Antibody variants against a MarR-type helix-turn-helix protein

Target, an HTH marR-type domain-containing protein from Alphaproteobacteria: MSTYPDAPGHRNVETSIAAANDIAPKLGRLQRMAEGAIRDAGAHGLTADELAARLDMDRWSIQPRTSELRRKGLIRDSGQRRPNSTGKLAIVWIAA

Starting antibody Fv: VH: QVQLVQSGAEVKKPGASVKVSCKASGYTFDSSRMNWMRQAPGQGLEWMGWINLVLDITTYADKFQGRVTFTLDTSISTAYMELSRLRSDDTAVYYCARKVWEGVRVLSFKWGQGTLVTVSS VL: DVVMTQSPLSLPVTLGQPASISCRSSQSLLDSNGNSNLHWYLQKPGQSPQLLIYLASNRAWGVPDRFSGSGSGTDFTLKISRVEAEDVGVYYCMQDLQGRWTFGQGTKLEIK

Predicted starting complex, target first:
């Protein structure tokens, strides 16, 4: 099954915004939301797809936050993997 | 615990506008969208759209495009729905609602108490 | 938009007997995480809708285990094993795949 946003006729405002606009002014808030959700998930952790679903946001808005938070030392790779939307195994993030 | 508290009932004349507020109180998990619905007397639930509370962007259901506007005031944790050029068939209870995860595996939907808007000539 | 179709729209039930409500979607509700984004609500008279079942089959907090949900993709069922007086109200299925919510027409459950 194809995933967001490649379905025919699909329109996603948040995806359109990412393509057209700079989200940099909201970056700090997005990072805090993502970190909070990962901390709340505890040892179970979250993949990027799970994080996006949890925040009720498109993946593209959230995925870069995991790299940023990892670089800041606020989250880490749990060593666990779970399937993402493509069926490939994705990093399960936990709080550092 | 998350609660959504809406503004009080309104009586409006056709052609006017109404603005309903929805204030989040208590601790909120970081859900990004506030959804708006309405329910005419004796009728089903009708989704009007949402506003993204982080990105401040909106999606409207086709039926309401051009007549509804969602805004937010982050300083007081309040979202607004404004419906213009009111008609008698806009008489309904208007709801705000959020999709919220509680812990890892528990999904919740938090709804405001509803705001009755009556449009009468 | 995804169209949600409920049946029956009116459901008179004898106290203590089972009840079943069907919901069909015009498109698959399965997401990339493997969840069917189908939820069931009960709206009791004079109240806001309350979540009963989320993601097709999970009972919401505080919901009695006489309520169960099943199905995947496009066909879903809510079952009440033994109807009680407090179960009276209108039941809605709702989908939120891709962020746009749509509701079924509602099923009014009454004690006959």

HC and LC mark the binder's heavy and light chains, each numbered sequentially. The site is mostly helical. At the start, HC S32 and R33 in CDR-H1 hydrogen-bond to the backbone at target L55 and D56, and HC R33 forms salt bridges with target D56 and D58. In CDR-H2, HC V54 rests against target R29, L30 and M33, and HC L55 against target I23, K26 and M57. CDR-H3 meets target A41, A53 and R54, while LC S32 touches target S85.

All structures are modeled, and the effects on binding are estimates that no experiment has tested. Each variant is built on the incumbent, the best design so far.

1. Q: How is predicted binding affected by HC I57T and V104I? A: Positively, and this variant becomes the incumbent. HC I104 keeps the contact with target A41, reaches target H44 and adds a backbone hydrogen bond to target R54. HC position 57 has no lasting contact before or after. The closer fit of CDR-H3 may explain the gain, but neither mutation is tested alone.

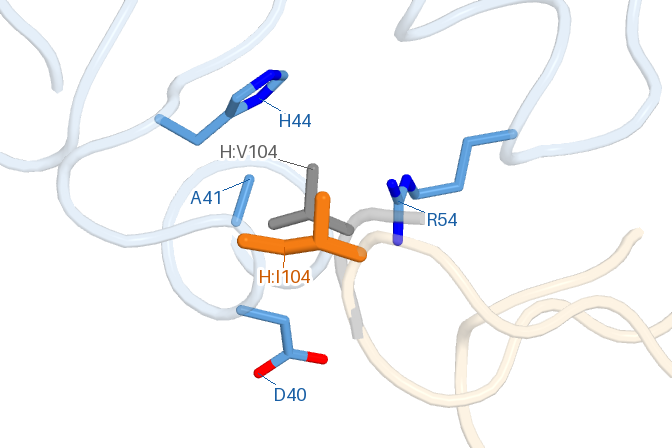
HC V104I beside target D40, A41, H44 and R54, with the old side chain gray, the new one orange and target residues blue. In every panel, a dashed line is a polar contact in that particular model; some don't hold up in repeat predictions, and the text doesn't count them.

2. Q: True or false: HC N52L and L55Q would cost the binder some predicted binding. A: True, a great deal is lost. In the incumbent, HC L55 nestles against target I23, L30 and M57, while HC N52 only grazes target M57. Polar glutamine probably suits that greasy patch poorly, but the variant cannot be placed reliably, so its contacts are unknown.

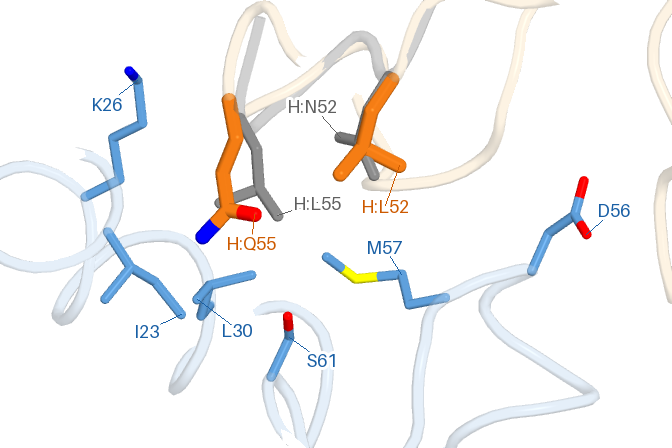
HC L55Q and N52L, overlaid on the incumbent's pose, near target I23, K26, L30 and M57.

3. Q: Would the HC D30G, N52L and I104V variant be expected to bind better or worse than the incumbent? A: Far worse. HC D30 and N52 only skim the target beforehand, and valine at HC position 104 already appears in the starting design. With no dependable model of the new complex, the contacts do not explain so large a loss.

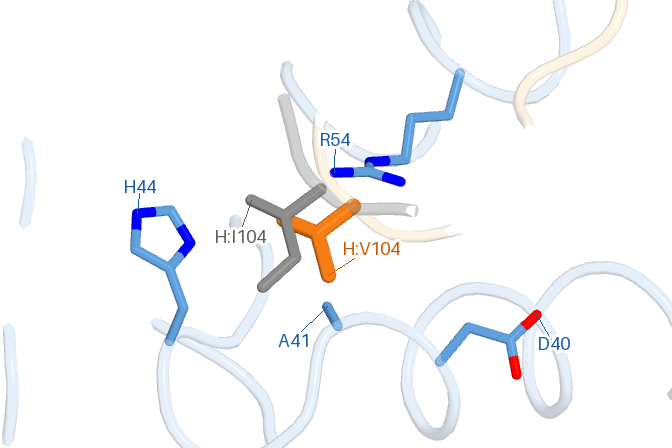
HC I104V with target D40, A41, H44 and R54.

4. Q: If we make HC S31T, L55G and K99Y, do we lose affinity? A: Yes, predicted affinity falls steeply. Glycine removes the side chain that covers target I23, L30 and M57, and tyrosine removes a positive charge near target D56. HC S31 has only glancing contacts to lose. Either removal could matter, though no trustworthy pose emerges to check this.

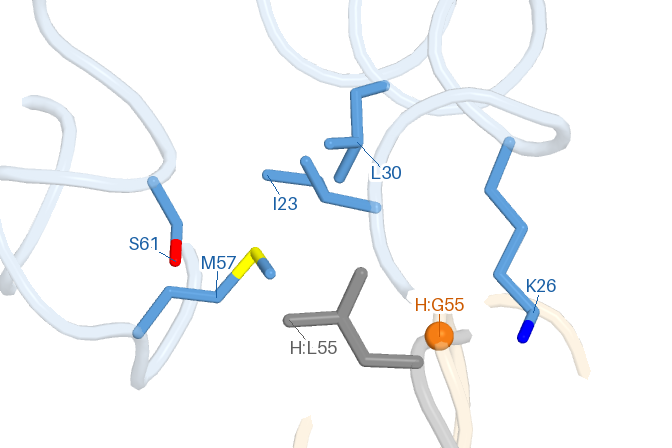
HC L55G, overlaid on the incumbent's pose, near target I23, K26, L30 and M57.

5. Q: How should the HC S32E, V54Q and L55F variant rank against the incumbent in predicted binding? A: Far below it. Its placement is uncertain, but the old contacts suggest reasons. Glutamate brings a charge where the small HC S32 bonds to the target backbone, and glutamine puts a polar group against target L30 and M33. Phenylalanine stays hydrophobic but may fit less well than leucine.

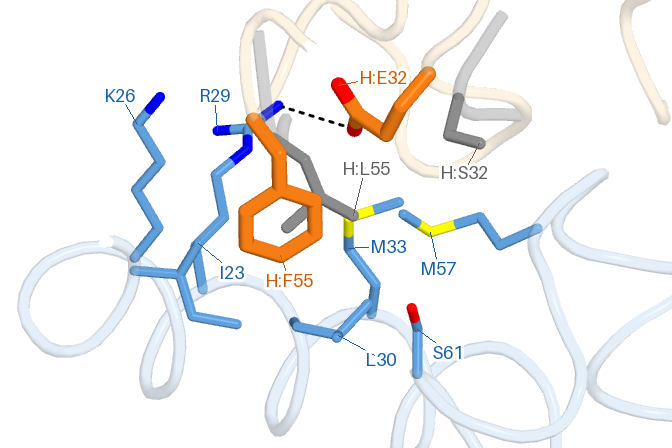
HC L55F and S32E among target I23, K26, L30, M33 and M57.

6. Q: How is modeled binding affected by HC S31F, S32H and G103S? A: Very negatively. All three enlarge small residues. In the incumbent, HC S32 pairs its backbone with that of target L55, and the backbone of HC G103 bonds to target R54. The new side chains might disturb these close approaches, but no reliable pose shows which is responsible.

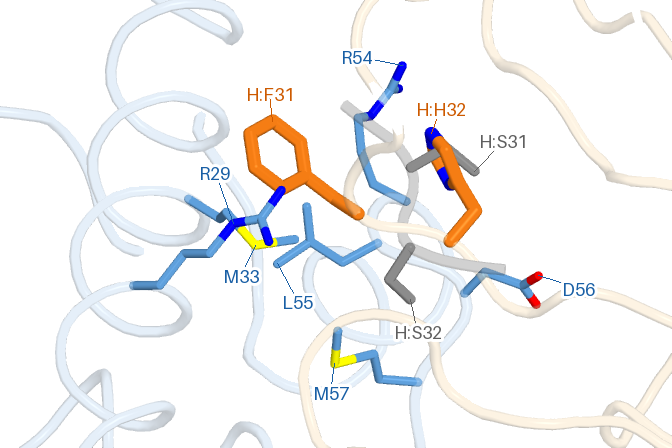
HC S32H and S31F near target M33, R54, L55, D56 and M57.

7. Q: True or false: HC S32D, R33V and N52F would be expected to weaken binding. A: True, and severely. Valine cannot form the salt bridges that HC R33 makes with target D56 and D58, and aspartate adds a negative charge near those acids. A charge mismatch is plausible, although the binder's position is unresolved and the new ring at HC position 52 may contribute.

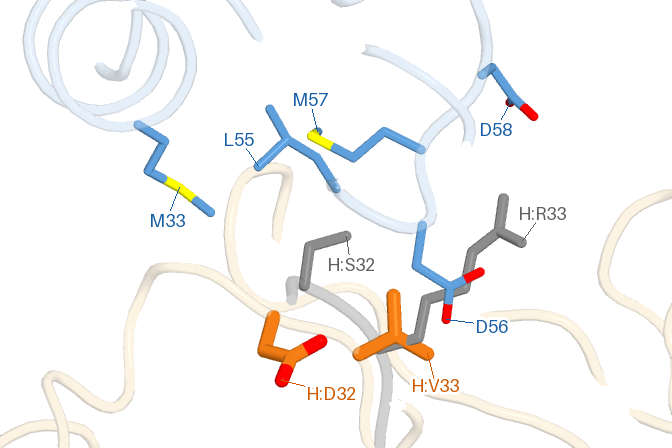
HC S32D and R33V, overlaid on the incumbent's pose, near target L55, D56, M57 and D58.

8. Q: Would the variant with HC W101Y, HC F109E and LC N33A bind better or worse than the incumbent? A: Worse, by prediction. HC Y101 still leans on target R54 and adds a hydrogen bond to the backbone of target A53. The binder shifts, HC K99 gains a salt bridge to target D56, and LC position 33 trades faint contact with target E50 and A53 for faint contact with target S85. HC position 109 has no steady contact either way. These contacts leave the loss unexplained.

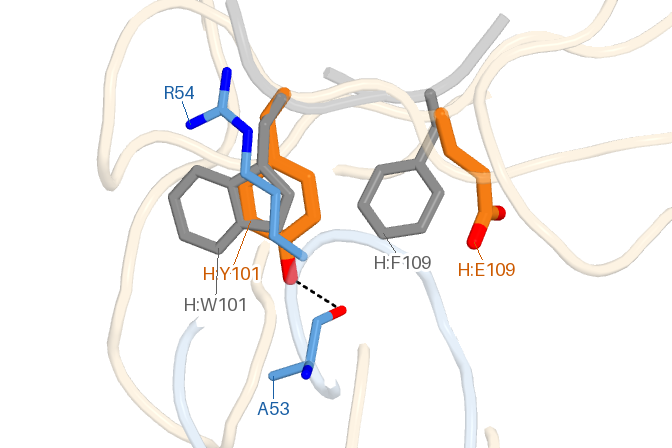
HC W101Y and F109E, shown with target A53 and R54.

9. Q: If we make HC S32W, L55Y and I104F, do we lose affinity? A: Yes, computed affinity drops. HC W32 spreads over target K26, R29, L30, M33 and M57 but gives up the hydrogen bonds to target L55 and D56. HC Y55 leaves target L30 and M57 for W60 and S61, and HC F104 leaves target A41 and H44 for G36 and D40. The pose shifts, and HC V54 loses target L30 and M33. Together, the larger side chains seem to push the binder out of register.

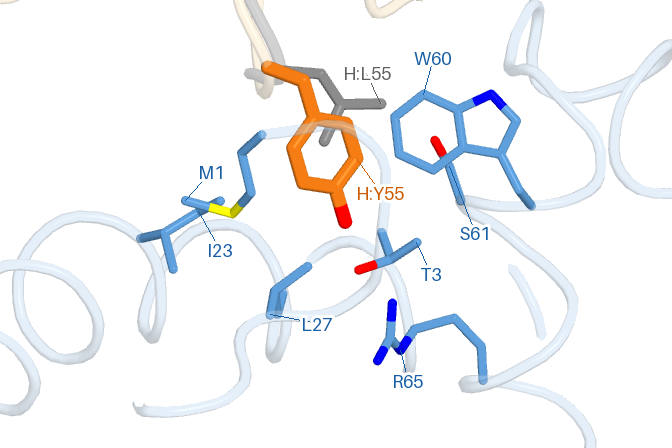
HC L55Y, with the incumbent overlaid on the new pose, near target I23, L27, W60 and S61.

10. Q: Where should the HC D30A, N52L and W101E variant rank in expected binding? A: Well below the incumbent. HC D30 and N52 make only marginal contact, whereas HC W101 lies against target R54. Glutamate could in principle pair with arginine, but it lacks the ring's broad face. No convincing pose results, and HC N52L also appears in earlier losses, so the cause stays open.

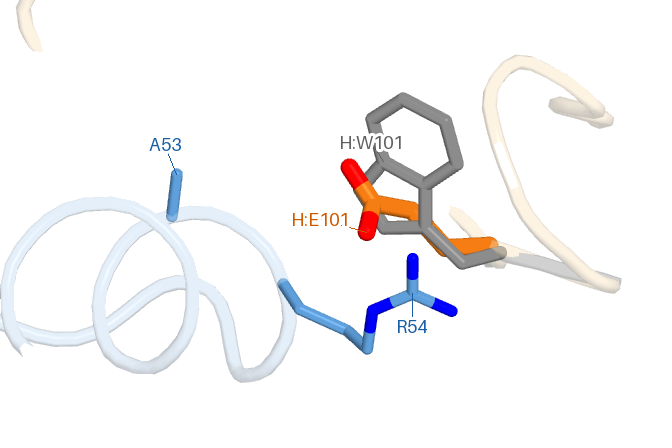
HC W101E, overlaid on the incumbent's pose, beside target A53 and R54.

11. Q: How is computed binding affected by HC F29L, L55N and I104T? A: Negatively, by a wide margin. Polar groups replace hydrocarbon at both the target I23, L30 and M57 patch and the target A41 and H44 patch, while HC F29 loses a ring that brushes target M33. Weaker hydrophobic packing is a reasonable guess, since the variant has no well-defined placement.

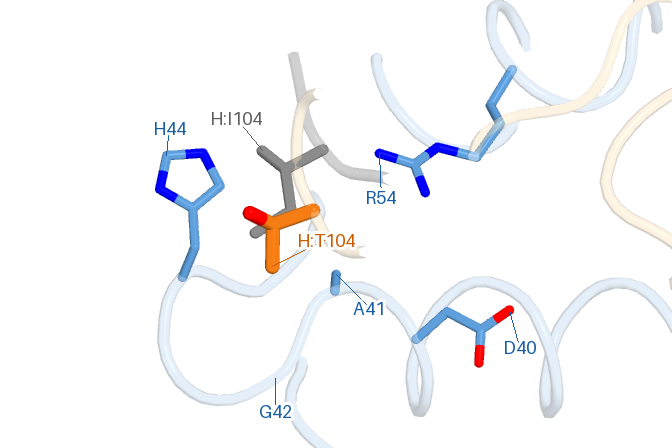
HC I104T near target D40, A41, H44 and R54.

12. Q: True or false: HC D30S, HC I104V and LC S32G would cost some binding. A: False; predicted binding improves, making this the incumbent. HC V104 keeps the contacts of isoleucine, so the extra carbon appears unnecessary. HC S30 touches the target only lightly, but HC F29 now meets target G36 and A37, and HC S31 pairs its backbone with that of target R54. These gains apparently outweigh the losses: LC G32 releases target N84 and S85, HC S32 leaves target M57, and HC S32 and R33 stop bonding to the backbone of target D56.

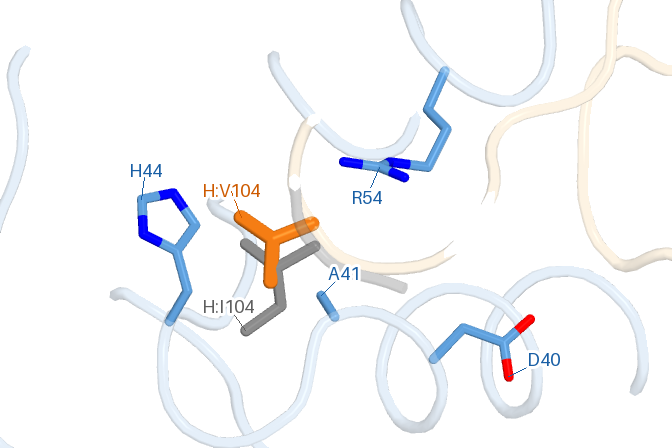
HC I104V alongside target D40, A41, H44 and R54.

13. Q: Would the HC S30T, N52D and R105I variant bind better or worse than the incumbent? A: Much worse, as modeled. None of these positions makes firm contact before or after. Nearby, HC S31 loses its hydrogen bonds to target R54 and D56, and HC F29 loses target R32, although HC S32 regains target M57 and HC R33 gains bonds to target D56 and D58. CDR-H1 may sit less favorably, but this mixed picture hardly accounts for the size of the drop.

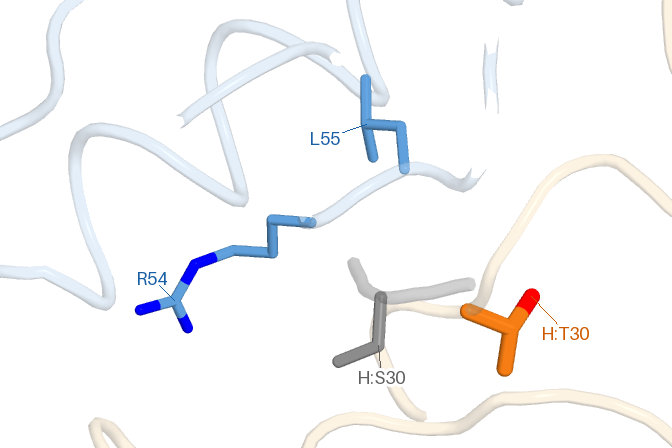
HC S30T beside target R54 and L55.

14. Q: If we make HC S31G, S32F and D56E, do we lose affinity? A: No, we are predicted to gain it, and this variant takes over as incumbent. HC F32 packs against target M33 and L55 while keeping the backbone pairing that tryptophan loses in variant 9. HC G31 gives up a hydrogen bond to target D56 but retains its backbone bond to target R54, and the longer HC E56 reaches target K26. Elsewhere, HC S30 settles against target R54 and HC R33 gains bonds to target D56 and D58, while HC F29 loses target R32 and HC K99 loses its salt bridge. Added packing on an intact backbone pairing may explain the gain, though no mutation is isolated.

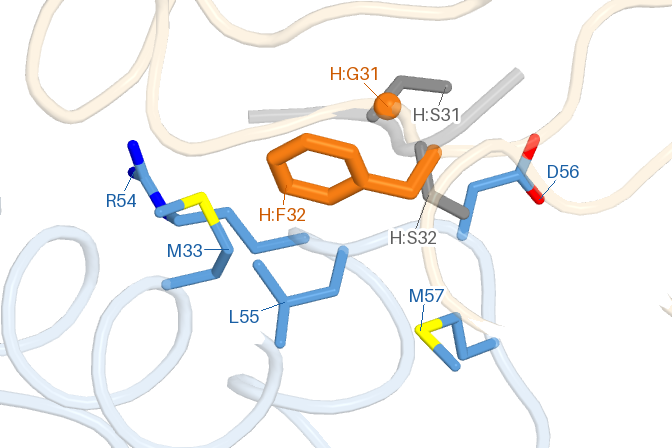
HC S32F and S31G with target M33, R54, L55, D56 and M57.

15. Q: How should the HC R33S, W101Y and R105G variant rank in predicted binding? A: Far below the incumbent. Serine is short and neutral, so it cannot replace the salt bridges from HC R33 to target D56 and D58. Tyrosine offers target R54 a smaller ring, and HC R105 has no stable contact to lose. The missing salt bridges are a likely factor, but the new complex is too uncertain to confirm it.

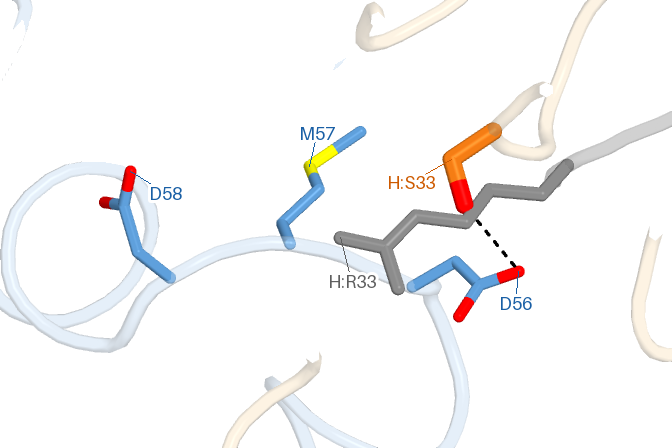
HC R33S near target D56, M57 and D58.

The best design overall is variant 14, which has a confidently modeled interface and is predicted to bind far better than the start. It carries HC D30S, S31G, S32F, D56E and I57T, plus LC S32G, with HC position 104 back at valine.

Final sequence: VH: QVQLVQSGAEVKKPGASVKVSCKASGYTFSGFRMNWMRQAPGQGLEWMGWINLVLETTTYADKFQGRVTFTLDTSISTAYMELSRLRSDDTAVYYCARKVWEGVRVLSFKWGQGTLVTVSS VL: DVVMTQSPLSLPVTLGQPASISCRSSQSLLDGNGNSNLHWYLQKPGQSPQLLIYLASNRAWGVPDRFSGSGSGTDFTLKISRVEAEDVGVYYCMQDLQGRWTFGQGTKLEIK

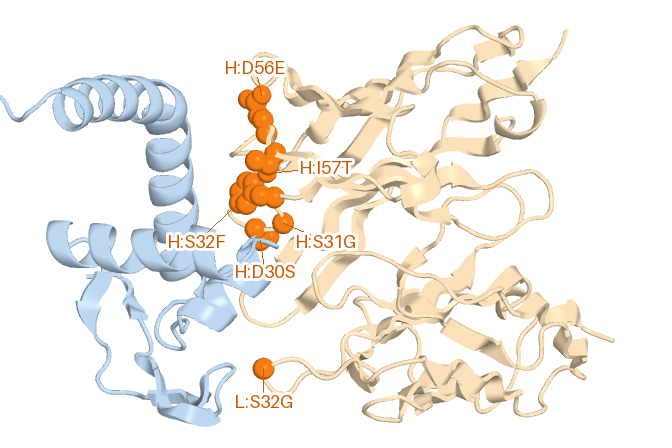
The final complex, with the target pale blue, the binder pale orange and side chains that differ from the start as orange spheres.

The predictions favor a binder whose CDR-H1 backbone pairs with target R54 and L55, with small residues at HC positions 30 and 31, phenylalanines at HC positions 29 and 32 against target M33, and HC R33 bridging target D56 and D58. They also favor moderate aliphatic side chains: HC V54 on target R29 and L30, HC L55 on target K26 and M57, and valine or isoleucine at HC position 104 on target A41 and H44. Target R54 is held by the ring of HC W101 and the backbone of HC G103 and V104.

Because the mutations come in groups, the warnings are inferences. The predictions disfavor removing HC R33, placing an acid at HC position 32, making the aliphatic contacts polar or aromatic, and replacing HC W101. Every variant that replaces HC N52 also fares much worse, despite that residue's slight contact with the target.